# Minibinder variants against a Pseudomonadota tautomerase

The target is a tautomerase enzyme from Pseudomonadota.

Target sequence: MPMLDAFIPEGALSPAAEARLLQEVTDLLMQHEGIDPANEKARAVSLIFLHRPVVYVAGALTTSPRYRFIPSVMEGLYDDKRRSAIVREITEAVSRAEGATFEDVAPRVWVFPTEIADGRWGGRGVIRRLPEFLAYALGDEASADGARRLAERRRQEAVAVLEAARGAAATEAS

Starting binder sequence: SAEEIKEKIKQALLVIYQQGVEKDYDKYVEESVEELKKFGITITEEELKKEVKELDEEEKKKQ

Predicted structure:
């Protein structure tokens, strides 16, 4: 279930272009969670919080639009490849919405694909975790995939500790 | 401290152990024995595995 904070200055886009942009962004964020955008169950809980920032550049008010997009997902759904793709694809979507080239738009778009650490996602008054979400969106069998992804993250953290210990010993020996 | 380093290594090994990938676990235990030696701690692979297994059992009792 993607949750997006979209920062689009008032008047940066026509209302129709903005609506199409936010539909495209919803679709691509669902795809990067491994969920078909036509999945009505998951789509019904995909949220965008639209913000209207006043933007200063170099300490001065600007009318040249600047955009920020902060997708938030539960831990286990992103990796470096997906984060890179999301950054590029959201920027391409803004380019289409403005009718401008990627080169012209890219310097005005920031995207911060964000995972919320396991145990820190609150929804409907309780903590929600990845296995529960995948079971909801994809069926009970997907719960095991959610658990496997979280276990891999704990493994990666453990390996980082062991590798850091080796690096410390090697530095002392030098 | 050397004791703090050993405890961090044991906690990391516990995560690997719990996931059941035995060849990865054996590899990390072997490497950890060598690293601990550089910090003045002498422990065999068998002893280190035993300590990790004891941590696992302690953790299960708290659940």

All structures and binding changes here are computed predictions, not measurements.

## 1. A12S+Q19V+D24F

Q: Binder A12 touches target A158, V161 and L162, Q19 hydrogen-bonds to target A151's backbone, and D24 salt-bridges target R155. Is A12S+Q19V+D24F a stronger predicted binder than its parent sequence, the starting design?

A: No, predicted binding is much weaker. No reliable pose emerges, but losing both polar links may contribute.

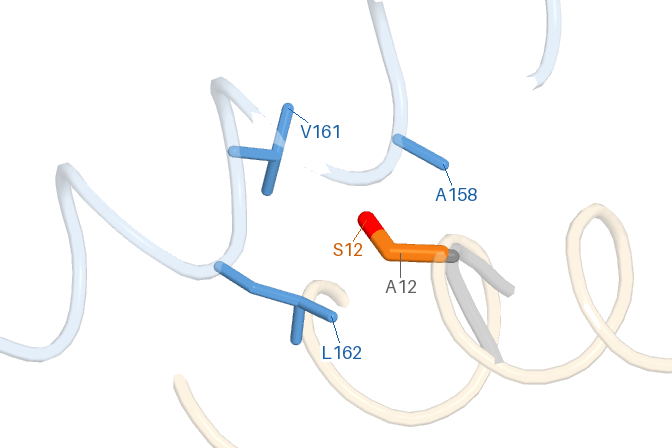
A12S is shown by target A158, V161 and L162, with the old side chain gray, the new orange and target residues blue. The close-ups each come from a single predicted structure, whose polar contacts are dashed; the text follows the consensus of the predictions, so the two can differ.

## 2. V15F+E35Y

Q: Binder V15 contacts target R154 and A158, and E35 meets target R166. True or false: V15F+E35Y would cost predicted binding.

A: True, much is predicted to be lost. The binder's placement is uncertain; the added rings may crowd the target helix.

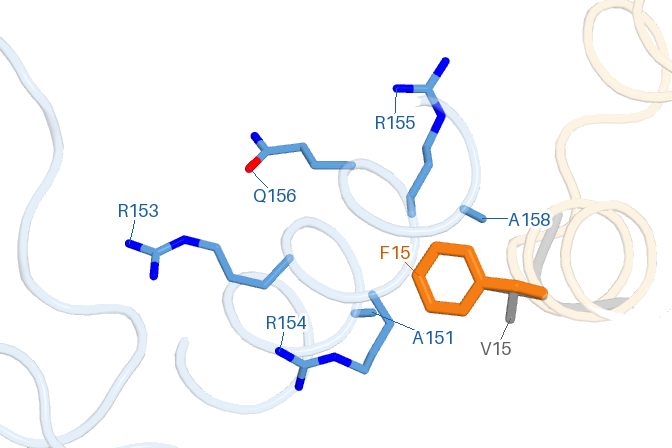
V15F is overlaid on the parent's pose near target R154 and A158.

## 3. I16L+K23E+Y28E

Q: Binder I16 touches target A158, K23 has no steady contact, and Y28 covers target V159 and L162. How does I16L+K23E+Y28E rate for binding?

A: Harmful, the prediction suggests. The pose is unresolved, but a charged glutamate probably suits that nonpolar patch poorly.

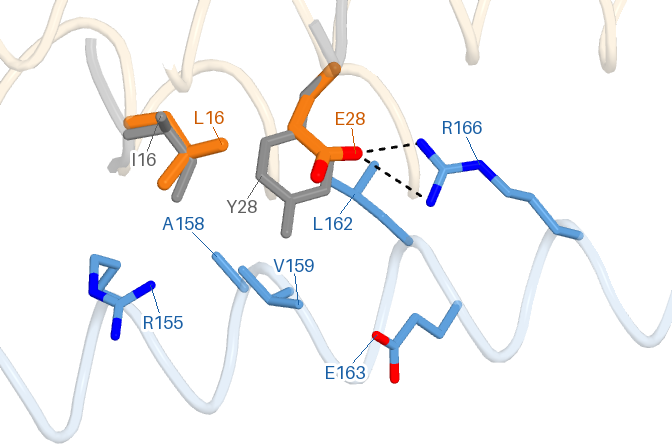
Y28E and I16L appear with target A158, V159 and L162.

## 4. K8A+F39Y

Q: Binder K8 grazes target V161, and F39 rests against target A169. Does K8A+F39Y outperform the parent sequence in predicted binding?

A: No, it is predicted to underperform. Without a dependable pose, the contacts do not explain why.

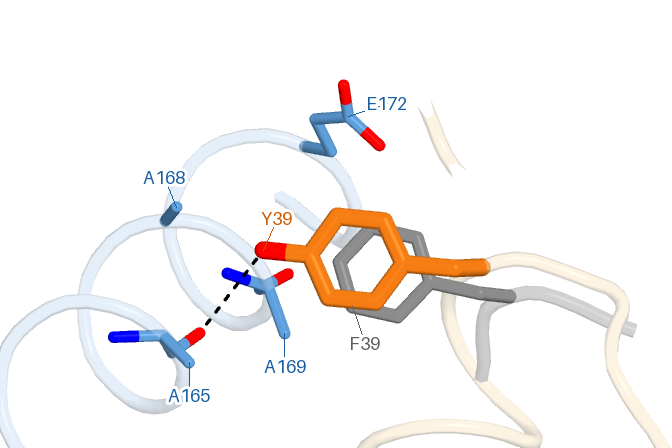
F39Y appears beside target A168, A169 and E172.

## 5. I5L+I16L

Q: In the binder's first helix, I5 lacks a steady contact and I16 meets target A158. Is I5L+I16L a stronger predicted binder than the parent sequence?

A: Yes, it is modelled as stronger and becomes the parent sequence. Binder L5 reaches target A165, while L16 brushes target R155, A158, V159 and L162. Binder Y28 gains a hydrogen bond to target E163, and K38 loosens from target A169. Leucine branches farther from the backbone than isoleucine, which may improve fit and helix stability.

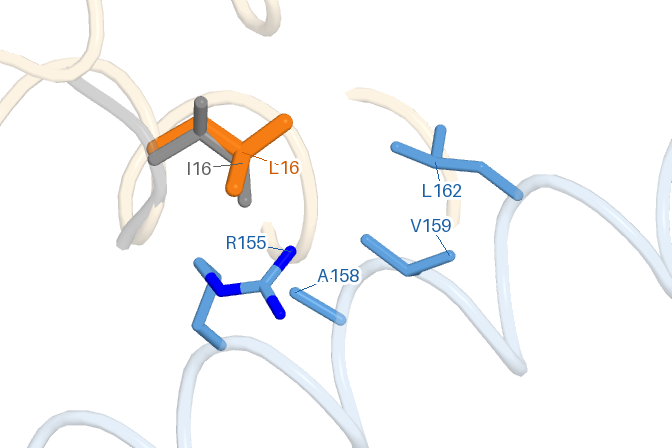
I16L is shown among target R155, A158, V159 and L162.

## 6. I9V+A12Y

Q: Binder I9 contacts target L162 and A165, and A12 nestles among target A158, V161 and L162. True or false: I9V+A12Y would cost predicted binding.

A: True, the computed loss is large, with no trustworthy pose. Tyrosine probably overfills alanine's space, while valine offers less packing surface.

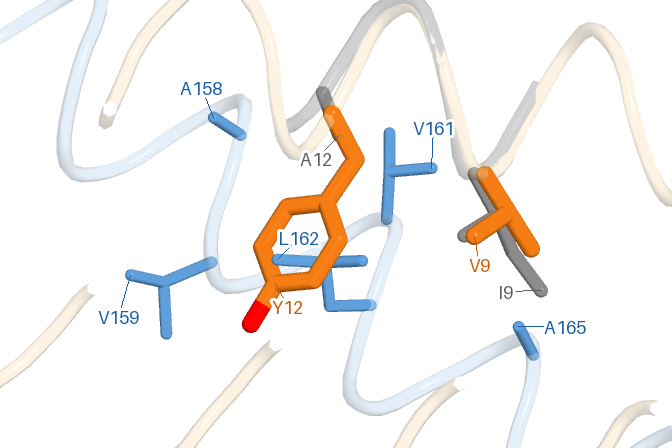
A12Y and I9V are overlaid on the parent's pose near target A158, L162 and A165.

## 7. L5E+Q19M

Q: Binder L5 touches target A165, and Q19 hydrogen-bonds to target A151. How does L5E+Q19M rate for binding?

A: Very harmful, by prediction. Placement is uncertain, but the likely costs are a charge at a nonpolar contact and the loss of glutamine's hydrogen-bonding amide.

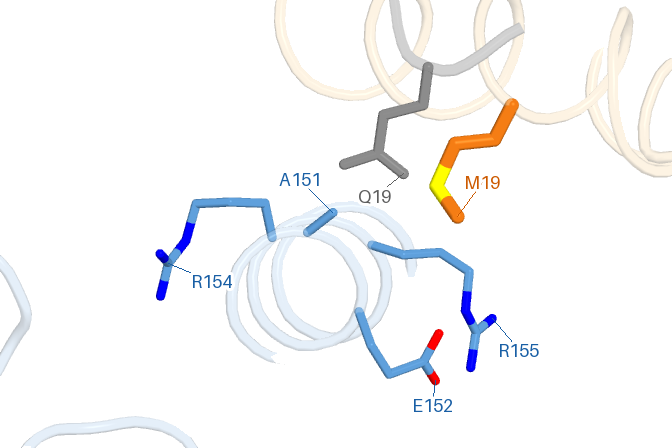
Q19M appears near target A151 and R155.

## 8. L13I+Y28Q+E35L

Q: Binder L13 touches target L162, Y28 covers target V159 and L162 while bonding to E163, and binder E35 meets target R166 and A169. Does L13I+Y28Q+E35L outperform the parent sequence in predicted binding?

A: No, it is expected to underperform badly. No clear pose forms; as in variant 3, removing the tyrosine ring may sacrifice important packing.

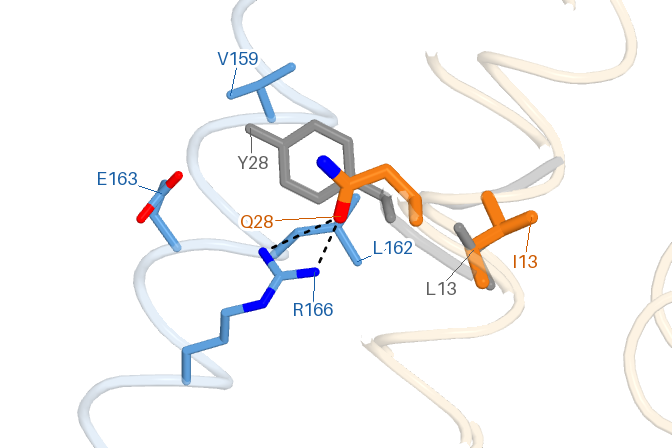
Y28Q and L13I appear with target V159, L162 and E163.

## 9. A12L+E35D

Q: Binder A12 faces target A158, V161 and L162, and E35 lies against target R166 and A169. Is A12L+E35D a stronger predicted binder than the parent sequence?

A: No, it is modelled as far weaker, without a settled pose. Leucine may be too bulky here, and aspartate favors helices less than glutamate.

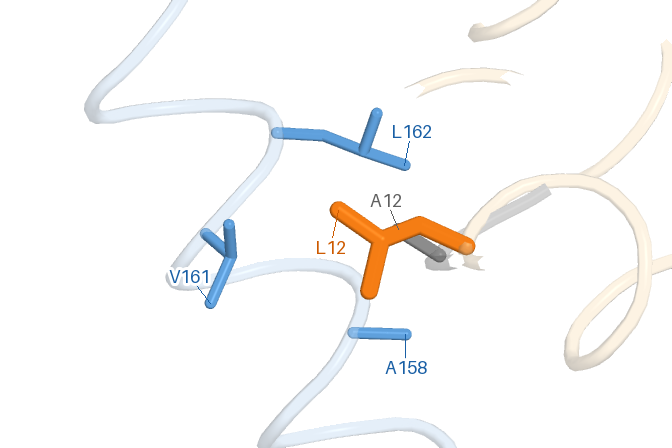
A12L is shown facing target A158, V161 and L162.

## 10. K8M+A12V+E35T

Q: Binder K8 skims target V161, A12 contacts target A158, V161 and L162, and E35 meets target R166 and A169. True or false: K8M+A12V+E35T would cost predicted binding.

A: True, predicted binding falls sharply. The arrangement is uncertain, but valine and threonine both branch near the backbone and may strain the helices.

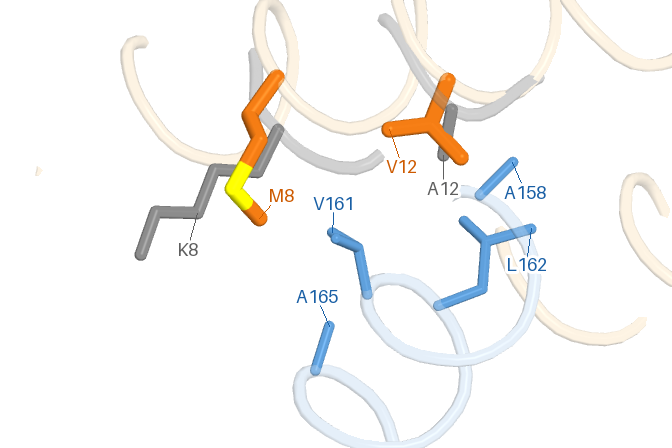
A12V and K8M appear near target A158, V161 and L162.

## 11. D24L+F39W

Q: In the binder's second helix, D24 salt-bridges target R155, and F39 touches target A168, A169 and E172. How does D24L+F39W rate for binding?

A: Beneficial, by prediction, and both replacements carry forward. Binder L24, L16 and V21 now gather against target R155, while W39 covers target A168 and A169. Binder E35 leaves target A169, and K27 approaches the like-charged target R166. Packing around arginine's hydrocarbon stem may repay the lost salt bridge, though either replacement could drive the gain.

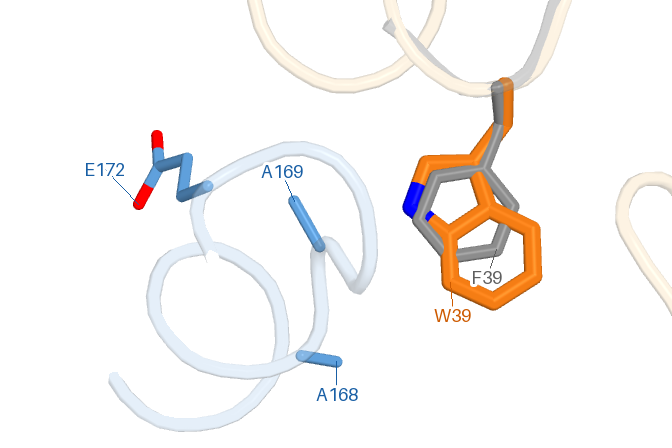
F39W is shown beside target A168, A169 and E172.

## 12. A12M+K38Y

Q: Binder A12 sits against target A158, V161 and L162, and K38 grazes target A169. Does A12M+K38Y outperform the parent sequence in predicted binding?

A: No, it is predicted to underperform greatly. Binder M12 keeps alanine's partners and Y38 contacts target A169, but binder L5 and I9 both lose target A165. Methionine may wedge the helices apart.

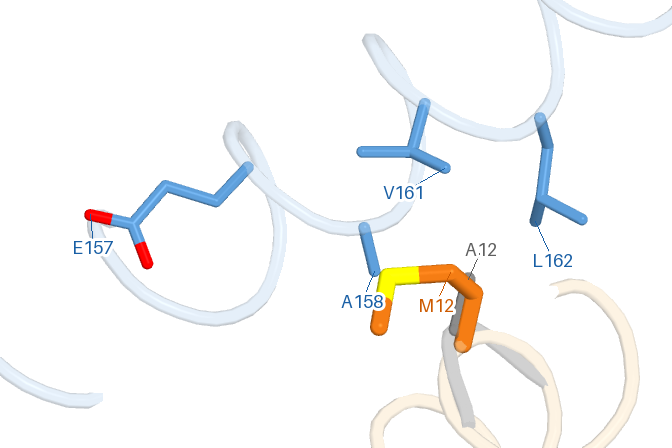
A12M appears among target A158, V161 and L162.

## 13. A12Y+L13F+L16M

Q: Binder A12 and L13 both touch target L162, and L16 meets target R155. Is A12Y+L13F+L16M a stronger predicted binder than the parent sequence?

A: No, computed binding is far weaker. No convincing pose results, perhaps because two new rings crowd a close-fitting surface.

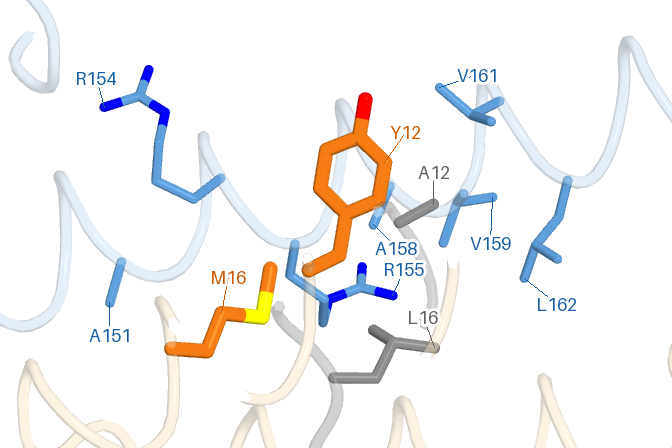
A12Y and L16M appear with target R155, A158 and L162.

## 14. A12I+E31P

Q: Binder A12 faces target A158, V161 and L162, and E31 salt-bridges target R166 near the like-charged target E163. True or false: A12I+E31P would cost predicted binding.

A: True, the modelled loss is severe and the pose unreliable. Isoleucine may not fit, and proline probably disrupts the second helix.

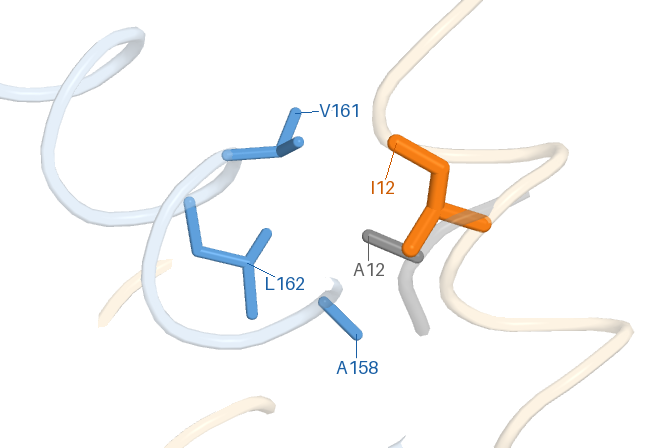
A12I is shown beside target A158, V161 and L162.

## 15. L5V+A12I+E31K

Q: Binder L5 touches target A165, A12 meets target A158, V161 and L162, and E31 pairs with target R166. How does L5V+A12I+E31K rate for binding?

A: Very harmful, the prediction suggests. With placement unresolved, plausible causes include crowding at binder position 12 and repulsion between lysine and target R166.

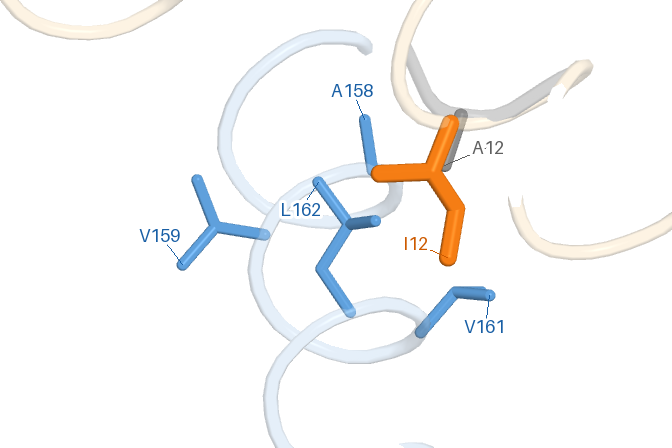
A12I is overlaid on the parent's pose near target A158, V161 and L162.

## 16. L5Y+Q19W+E31Y

Q: Binder L5 contacts target A165, Q19 hydrogen-bonds to target A151 and R155, and E31 salt-bridges target R166. Does L5Y+Q19W+E31Y outperform the parent sequence in predicted binding?

A: No, it is expected to fall far short. Binder Y5, W19 and Y31 touch target A165, R155 and R166 respectively, but those polar bonds vanish and binder I9 loses target L162 and A165. The large rings may displace the first helix.

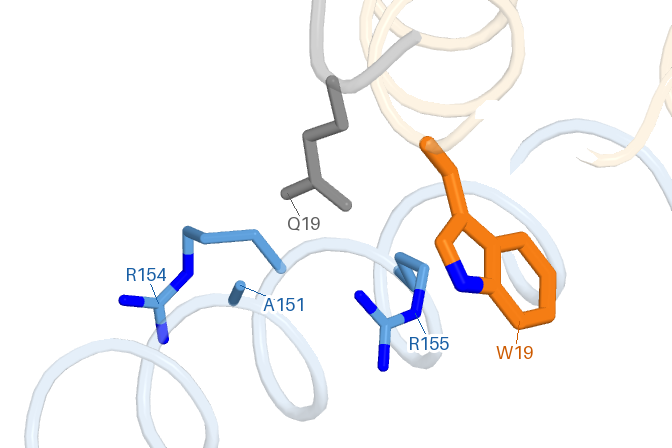
Q19W appears near target A151, R154 and R155.

## 17. E31L+E35A+W39R

Q: Binder E31 pairs with target R166 near target E163, E35 touches target A165 and R166, and W39 covers target A168 and A169. Is E31L+E35A+W39R a stronger predicted binder than the parent sequence?

A: Yes, it is predicted to be stronger, and all three replacements stay. Binder L31 and A35 lie against target R166, R39 touches target A169 and salt-bridges target E172, and K38 reaches target A173. The new charge pair may help, as may relief of repulsion between binder E31 and target E163, and between binder K27 and target R166.

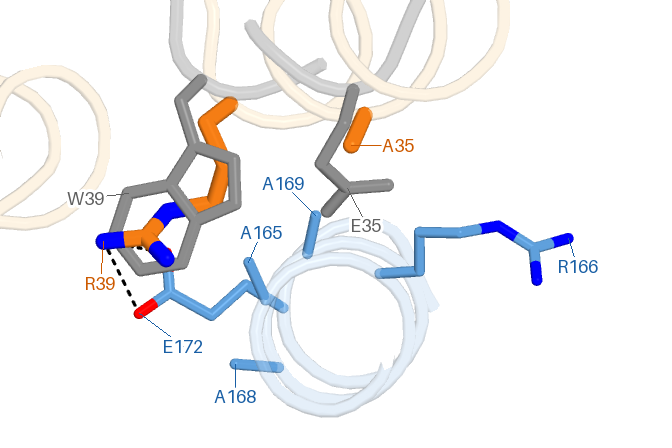
E35A and W39R appear with target R166, A169 and E172.

## What the target wants

The best design is variant 17, carrying I5L+I16L+D24L+E31L+E35A+F39R relative to the start, with far better predicted binding and a confidently modelled interface.

Final sequence: SAEELKEKIKQALLVLYQQGVEKLYDKYVELSVEALKKRGITITEEELKKEVKELDEEEKKKQ

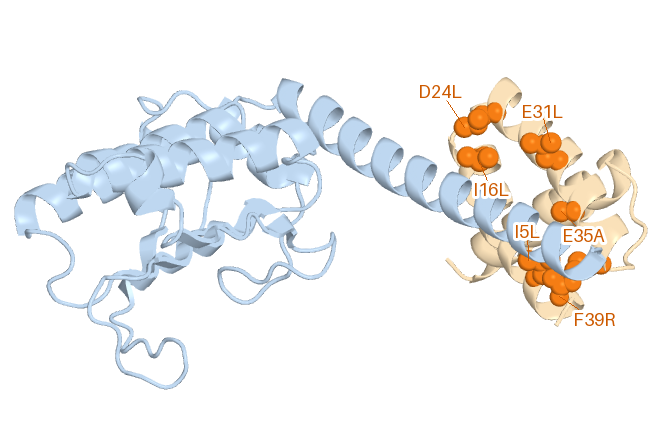
The final complex shows the target pale blue, the binder pale orange and side chains differing from the start as orange spheres.

The predictions favor a close, mostly nonpolar fit along the target helix, although no replacement is tested alone. At the center, they favor keeping binder A12 small against target A158, V161 and L162: every variant enlarging it fares much worse. Around it, aliphatic binder L5, I9, L13 and V15 supply packing, while L16, V21 and L24 surround target R155.

They also favor an amide at binder position 19 for hydrogen bonds to target A151 and R155, and tyrosine at 28 to cover target V159 and L162 and bond to target E163. Nonpolar binder L31 and A35 suit target R166, and positive R39 complements target E172.

The predictions argue against aromatic bulk on the first helix's contact face, glutamate at binder positions 5 and 28, and proline or lysine at 31.